# Fitting an antibody to an acidic, proline-studded face of ferredoxin

This site on ferredoxin asks a binder to do two chemical jobs at once. It must cover a greasy loop of prolines and leucines while accommodating the charged side chains, mostly acidic, that surround it. Burying the loop can pay, but burying a charge without a partner is costly.

Target sequence: MTVQHEAETVGESHDLLEVWIDQDLCTGDGICAQYAPEVFELDIDGLAYVKGGDDELLQAPGATTPVPLPLLRDVTDSAKECPGDCIHVRRVSDKVEVYGPDAE

Starting antibody Fv: VH: EVQLVESGGGLVQPGGSLRLSCAASGFTFSDDYMSWVRQAPGKGLEWVSLILDDGDDTYYADSVKGRFTISRDNSKNTLYLQMNSLRAEDTAVYYCARTPVGTKSGAFDVWGQGTLVTVSS VL: DIQMTQSPSSLSASVGDRVTITCQASQDVKRYLNWYQQKPGKAPKLLIYDGTSLHTGVPSRFSGSGSGTDFTFTISSLQPEDIATYYCQQTITLPLTFGQGTKVEIK

Predicted structure:
């Protein structure tokens, strides 16, 4: 018996989004921190990282932070304008990238 | 003057359908997110649905998923809510509300006056 | 879902009293908390956004404080026209959720 996942409900609902940065591709440009300073910050190494709770920079590879709904446009704009194409935005529920270099 | 005006409420039997409209004026409708919020008589506020500025992304409360459809026509400055398979618990005043994207708060800064939907046998 | 719990559910106070309403979120909502006033028979009206910011045209006797999970709404000197129900609301994530409301009356 297959149980329907509630995240796929009718009405084209979208899950909570999360964002991460591939530091290997990060140019250190700082565009993301300009667009969404509450989500992104450049560290002293010149690379961008996502912020967790209490503004902590999350430096582990592949670290994610939830995208606040009011900042959705700022985060997606930062991914679009990223010179290194290093910003990935995906659904929390199924990890499908919805914006970024790996989006379909 | 920034204004939202709802219409289309009325009395309907359980299982019936209604379509609500929200006419917007005094601002650039296509720049903003829009929501429906409802309030059952004597009760608190419940968010129902959200549509983003271009109309491509829609979101629903669990209580209405599969029965309600939010849409917008930016050329007519109008927001819609199609309500199908109505139930008694859908009885409420329905408000439309605006979220200006540029403020980055998500707050509903403008509300309509509301339209009453009564679902009763 | 993020549950918003307001306290108290109702209160009565005299004109000129300081009124305080609290709102607790079940999860961290950062600054994404708003306060609304709803007078009987009317639509809600935005008073405070981002936890602490006063919306345009709102009298300065209204204020908000807090971040994260614990928020406070204050009327520094209650006026007769402040009889209303007050709601908090988080906007950090879907579904958007409101507190249950606090009814404010004059003694």
């Amino acid at each position: 018996m297959t149980v329907q996942h509630e995240a796929e409900t009718v009405g084209e609902s979208h899950d909570l989004l999360e964002v991460w940065i591939d530091q290997d591709l990060c140019t250190g440009d700082g565009i993301c921190a300009q667009y969404a300073p509450e989500v992104f910050e450049l560290d002293i190494d010149g690379l961008a990282y996502v912020k967790g709770g209490d503004d902590e920079l999350l430096q582990a590879p592949g670290a994610t932070t939830p995208v606040p709904l009011p900042l959705l446009r700022d985060v997606t704009d930062s991914a679009k304008e990223c010179p290194g194409d290093c910003i990935h935005v995906r659904r929390v529920s199924d990890k499908v990238e919805v914006y970024g270099p790996d989006a379909e | 003057e920034v204004q939202l005006v709802e219409s289309g409420g009325g009395l309907v039997q359980p299982g019936g359908s209604l379509r609500l409209s929200c006419a917007a004026s005094g601002f650039t409708f296509s720049d903003d997110y829009m929501s429906w919020v409802r309030q059952a008589p004597g009760k608190g506020l419940e968010w129902v649905s959200l549509i983003l500025d271009d109309g491509d992304d829609t979101y629903y409360a669990d209580s209405v998923k599969g029965r309600f459809t939010i849409s917008r026509d930016n050329s007519k400055n109008t927001l819609y809510l199609q309500m199908n398979s109505l139930r008694a618990e859908d009885t409420a005043v329905y408000y439309c509300a605006r979220t200006p994207v540029g403020t980055k708060s998500g707050a509903f800064d403008v509300w309509g006056q509301g339209t009453l939907v009564t679902v009763s046998s | 879902d993020i549950q918003m719990t307001q306290s108290p559910s109702s209160l009565s106070a005299s004109v000129g009293d300081r009124v305080t309403i609290t709102c607790q979120a079940s999860q961290d909502v950062k600054r994404y908390l708003n306060w609304y006033q709803q007078k009987p028979g009317k639509a809600p009206k935005l008073l405070i956004y981002d936890g602490t910011s006063l919306h345009t045209g709102v009298p300065s006797r209204f204020s908000g404080s807090g971040s994260g999970t614990d928020f406070t709404f204050t009327i520094s000197s209650l006026q007769p026209e402040d009889i209303a129900t007050y709601y908090c609301q988080q906007t950090i994530t879907l579904p958007l959720t409101f507190g249950q409301g606090t009814k404010v009356e004059i003694k």

All structures here are computed, and every change in binding is a prediction, not a measurement. Antibody residues carry H: or L: for the heavy or light chain and are numbered sequentially along each. Residues without a prefix belong to ferredoxin.

At the outset, L:Y32, L:I92 and L:L94 cover the loop from P68 to L71. Salt bridges flank it, joining L:R31 to E38, H:D53 to R73 and H:K104 to D74. Each mutant is made from, and compared with, the best design so far, the incumbent.

## Around the proline–leucine loop

H:F108M replaces a CDR-H3 phenylalanine that has no lasting contact with ferredoxin. Predicted affinity holds level, and the incumbent stays. Methionine does not engage the target either, which probably explains the indifference.

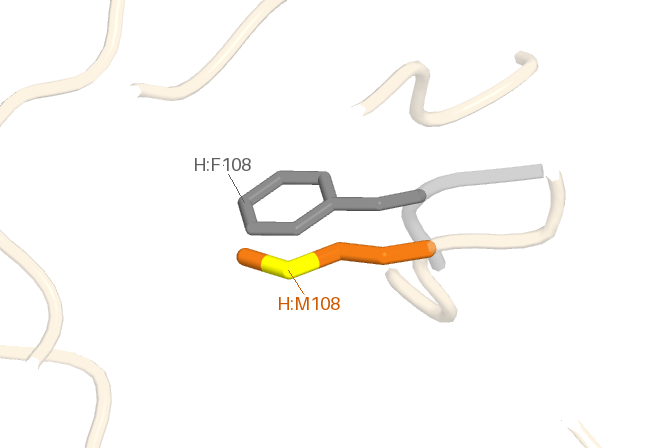
H:F108M, with no target residue near enough to draw; in the close-ups, old side chains are gray, new ones orange and target residues blue. These views use one predicted model apiece and draw its polar contacts as dashes; only those that persist from model to model count as bonds in the text.

H:Y59H/L:T91I changes a CDR-H2 tyrosine that is clear of the target and a CDR-L3 threonine that grazes L69 and P70. Predicted affinity falls sharply. The isoleucine lies against P70 and takes over the backbone hydrogen bond to L69 from L:I92, while the histidine stays unengaged. The antibody resettles and loses contacts with L71, so extra bulk here may displace more than it adds, though either substitution could be responsible.

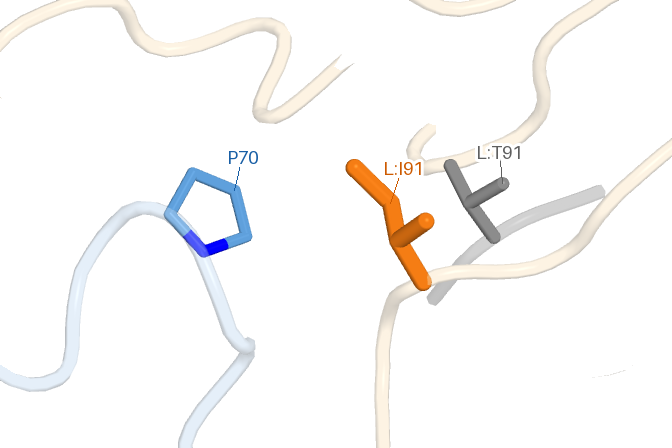
L:T91I beside P70.

L:K30R alters a CDR-L1 lysine with no stable partner on the target. The mutant underperforms in silico. Arginine hydrogen-bonds to the E38 backbone and the binding orientation changes, but the contacts alone do not explain the loss.

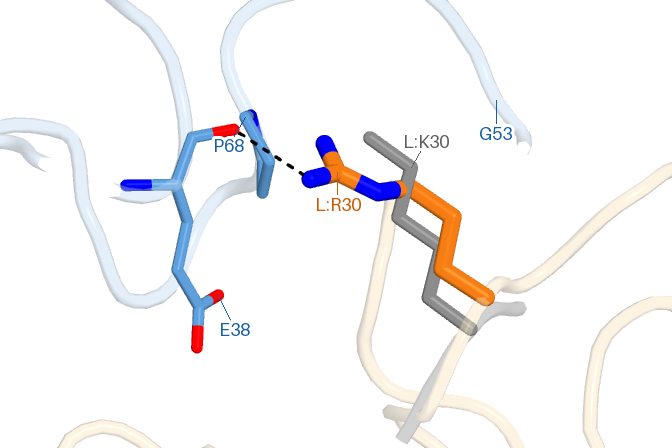
L:K30R with E38, G53 and P68.

H:Y59Q/L:I92M pairs the unengaged tyrosine with the isoleucine that rests on P68 and bonds, backbone to backbone, with L69. The pair is predicted to diminish binding. Methionine keeps both interactions and glutamine skims H14, with the antibody slightly or substantially repositioned; no lost contact points to a cause.

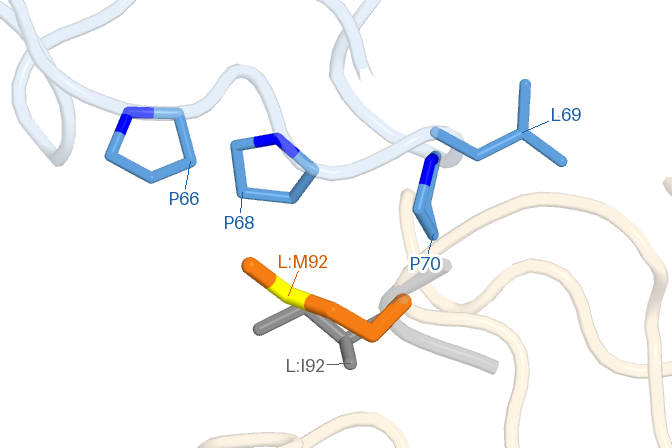
L:I92M with P66, P68, L69 and P70.

## CDR-H2 and the light-chain contacts

H:D57T/L:Y32F replaces an aspartate that makes no firm contact and a tyrosine that covers P68, P70 and L71 while hydrogen-bonding to E38. Predicted affinity rises, and this becomes the incumbent. Phenylalanine gives up the hydrogen bond but keeps the nonpolar contacts, and threonine meets H14. In the adjusted orientation, H:Y60 bonds to S13, and L:D28 bonds to the D54 backbone despite the like charge nearby. Shedding a carboxylate near an acidic target may help, but the two substitutions cannot be separated.

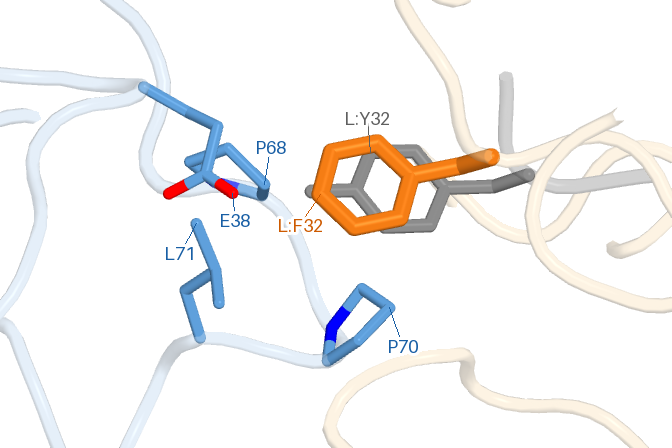
L:Y32F with E38, P68, P70 and L71.

In H:Y59Q/H:G106L, the tyrosine being replaced now leans on H14, and the CDR-H3 glycine just brushes P70. This is predicted to diminish binding greatly. Leucine reaches L69 and P70, but glutamine only skirts H14 and D15, the bond to S13 goes, and H:K104 no longer lies against D74. The leucine may wedge the surfaces apart, and losing the ring may add to the cost.

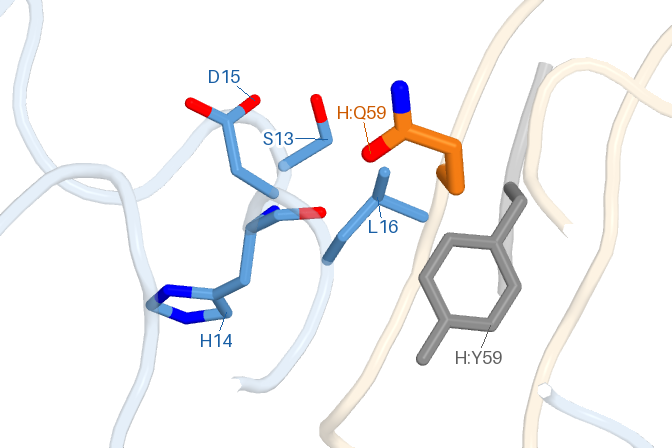
H:Y59Q with S13, H14, D15 and L16.

L:L96T shortens a CDR-L3 leucine in glancing contact with L69. Predicted binding is essentially unchanged, so the substitution is dropped. Threonine falls short of the target, suggesting that the original contact was worth little.

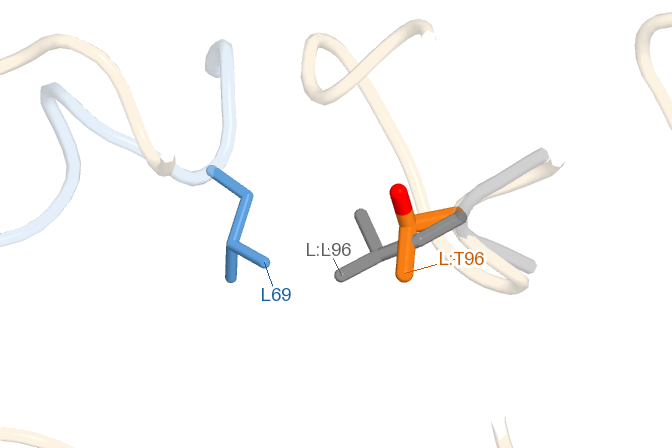
L:L96T near L69.

H:Y59S/L:I92F shrinks the residue against H14 and enlarges the one holding P68 and the L69 backbone. The mutant draws level with the incumbent in silico and is not kept. Serine bonds to the H14 backbone and touches L16; phenylalanine retains P68 but not the L69 hydrogen bond. The complex rearranges, and new nonpolar contacts seem to offset the loss of the R73 salt bridge and the bonds to S13 and D54.

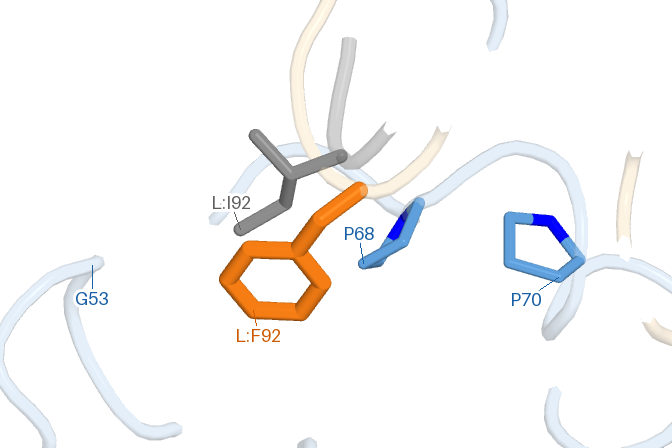
L:I92F with G53, P68 and P70.

H:Y59H/L:F32K replaces two rings, one on H14 and the other across P68, P70 and L71. Predicted affinity falls steeply, and no reliable binding arrangement emerges. There are thus no new contacts to read, but a charged lysine is plausibly a poor cover for prolines and leucine. The histidine may contribute too.

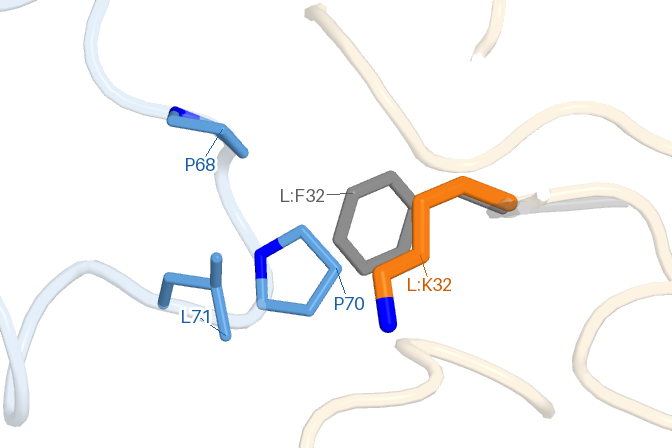
L:F32K laid onto the incumbent's structure, with P68, P70 and L71.

## Both flanks of L69 and P70

H:Y33W enlarges a CDR-H1 tyrosine that only fringes L69 and L72. It is predicted to boost binding and becomes the incumbent. Tryptophan settles against L69 and P70, although H:L50 loses its hold on L69. This substitution stands alone, so the gain is its own, probably because the broader indole covers more of the nonpolar loop.

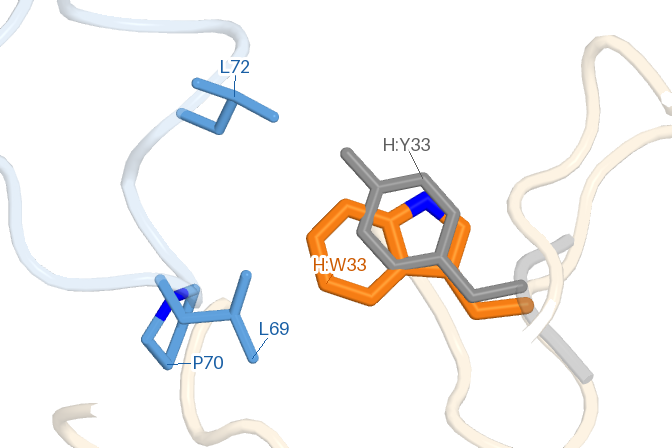
H:Y33W with L69, P70 and L72.

L:K30R returns in a setting where the lysine hydrogen-bonds to the G52 backbone. This time predicted affinity neither rises nor falls, and lysine stays. Arginine bonds to the E38 backbone instead, apparently an even trade.

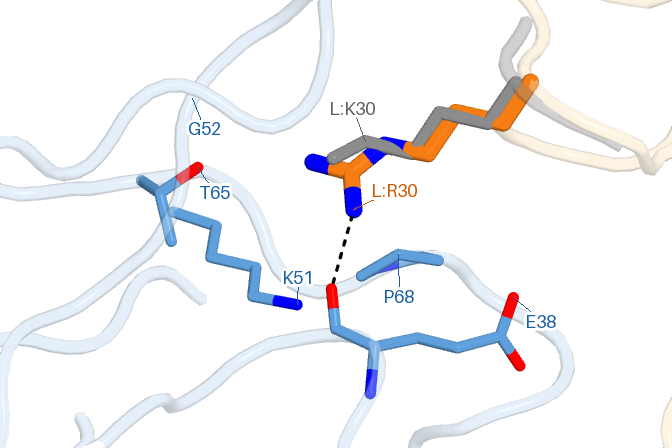
L:K30R with E38, K51, G52 and P68.

H:L52R/L:T91Y puts large side chains at two lightly engaged positions, the leucine near L72 and the threonine near L69 and P70. The mutant underperforms severely in silico, and the modelled complex is too uncertain to interpret. Arginine might be repelled by R73, or tyrosine might crowd the loop. Crowding would also fit L:T91I, but neither mutant isolates that position.

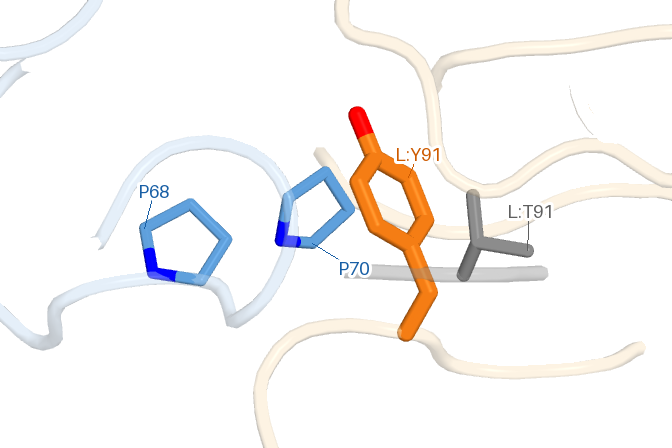
L:T91Y with P68 and P70.

H:T99M changes a CDR-H3 threonine that sits away from the target. Predicted binding stays about the same, and threonine is retained. Methionine makes no direct contact, and the added touches of H:W33 on L72 and H:L50 on L69 appear to matter little.

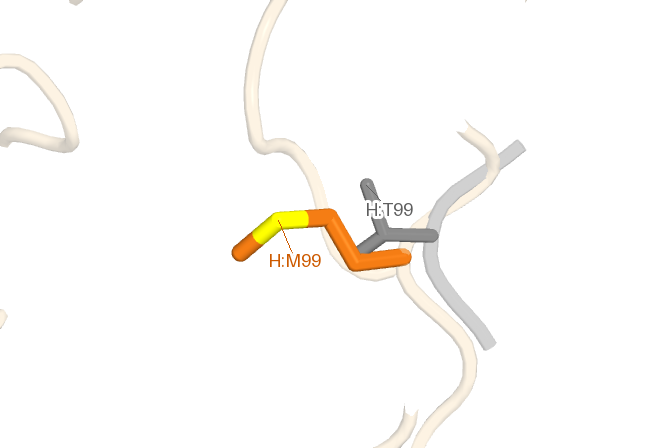
H:T99M, with no target residue close enough to show.

## The light chain's polar rim

L:K30R/L:H55Q combines the lysine bonded to G52 with a CDR-L2 histidine outside the interface. The result is a tie in silico, leaving the incumbent in place. Arginine again finds the E38 backbone, and glutamine finds no partner.

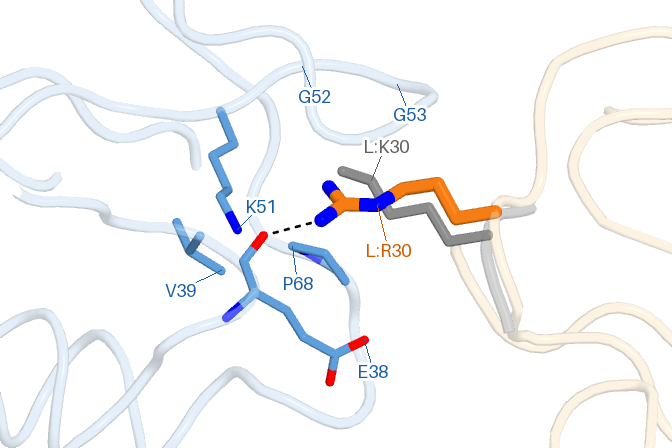
L:K30R with E38, V39, K51 and G52.

L:K30R/L:S53K changes the same lysine along with a noncontacting CDR-L2 serine. Predicted affinity is again flat, and neither is adopted. Arginine bonds to the backbones of E38 and K51, while the new lysine stays out of reach. Extra positive charge without a partner seems to earn little, even against an acidic target.

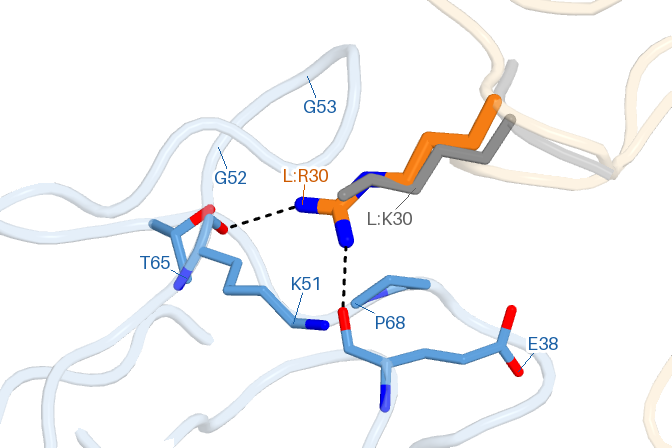
L:K30R with E38, K51, G52 and G53.

## CDR-L3 and its neighbours

H:Y59S/L:I92W revisits the tyrosine on H14 and the isoleucine at P68 and L69. It is predicted to diminish binding substantially. Serine again engages H14 and L16, and tryptophan spans E38 and P68, but the L69 backbone bond is lost. As the antibody moves, so are the R73 salt bridge and CDR-H2 contacts with E12 and H14. The indole may be too large here, although the milder phenylalanine result came before H:W33 was present.

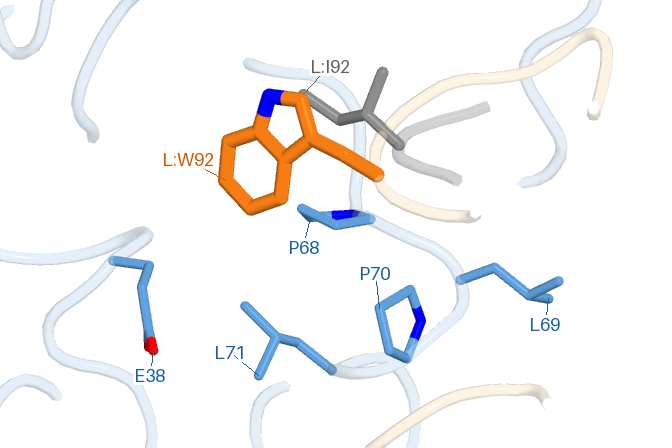
L:I92W with E38 and P68 through L71.

H:S105D/L:L94R introduces charges at a serine that grazes P70 and a leucine lying against L16 and L69. Predicted affinity shows no clear change, and the incumbent stands. Aspartate remains peripheral, while arginine preserves both leucine contacts, presumably through its aliphatic stem.

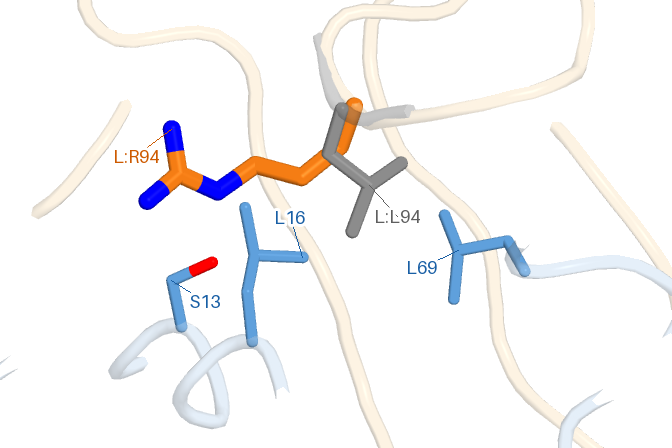
L:L94R with S13, L16 and L69.

L:D28N/L:L94I changes that same leucine and the aspartate that bonds to the D54 backbone close to its carboxylate. The mutant outperforms the incumbent in silico and replaces it. Asparagine rests on G53 and hydrogen-bonds to both its backbone and D54, while L:K30 gains a salt bridge with D55 and H:D56 bonds to H14. Isoleucine keeps the L16 and L69 contacts. Relief of charge repulsion is the likeliest explanation, though the two substitutions were made together.

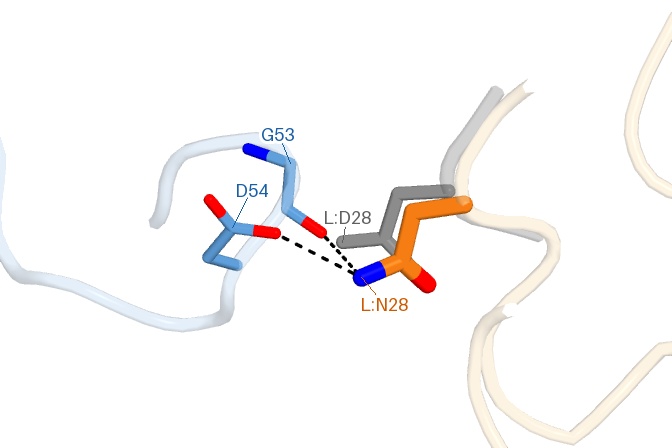
L:D28N with G53 and D54.

## What this surface asks of a binder

The best design carries H:Y33W/H:D57T/L:D28N/L:Y32F/L:L94I. Its modelled interface is confident, and its predicted affinity is far above that of the starting antibody.

Final sequence: VH: EVQLVESGGGLVQPGGSLRLSCAASGFTFSDDWMSWVRQAPGKGLEWVSLILDDGDTTYYADSVKGRFTISRDNSKNTLYLQMNSLRAEDTAVYYCARTPVGTKSGAFDVWGQGTLVTVSS VL: DIQMTQSPSSLSASVGDRVTITCQASQNVKRFLNWYQQKPGKAPKLLIYDGTSLHTGVPSRFSGSGSGTDFTFTISSLQPEDIATYYCQQTITIPLTFGQGTKVEIK

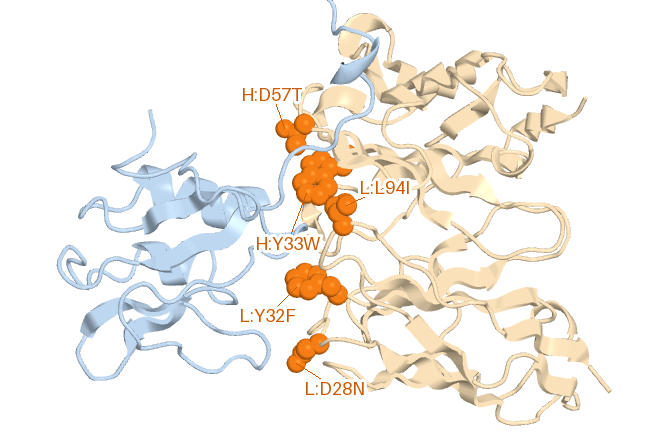
The final complex, with ferredoxin pale blue, the antibody pale orange and side chains that differ from the start as orange spheres.

The predictions favor nonpolar cover for P68 through L71: a broad aromatic at H:33, phenylalanine at L:32, isoleucine at L:92 with its backbone bond to L69, and a side chain at L:94 with enough aliphatic surface to meet L16 and L69.

Around that core, they favor paired charges, with L:R31 at E38, L:K30 at D55, H:D53 at R73 and H:K104 at D74. Neutral polar residues appear to suit L:28, beside D54, and H:57, beside H14. H:T57 through H:Y60 line the stretch from G11 to H14, and no mutant lacking H:Y59 comes out ahead.

The predictions argue against charge at L:32 or H:52, added bulk at L:91 or H:106, and tryptophan at L:92, though each warning comes from a double mutant. Arginine at L:30 and substitutions that never reach the target offer no predicted gain.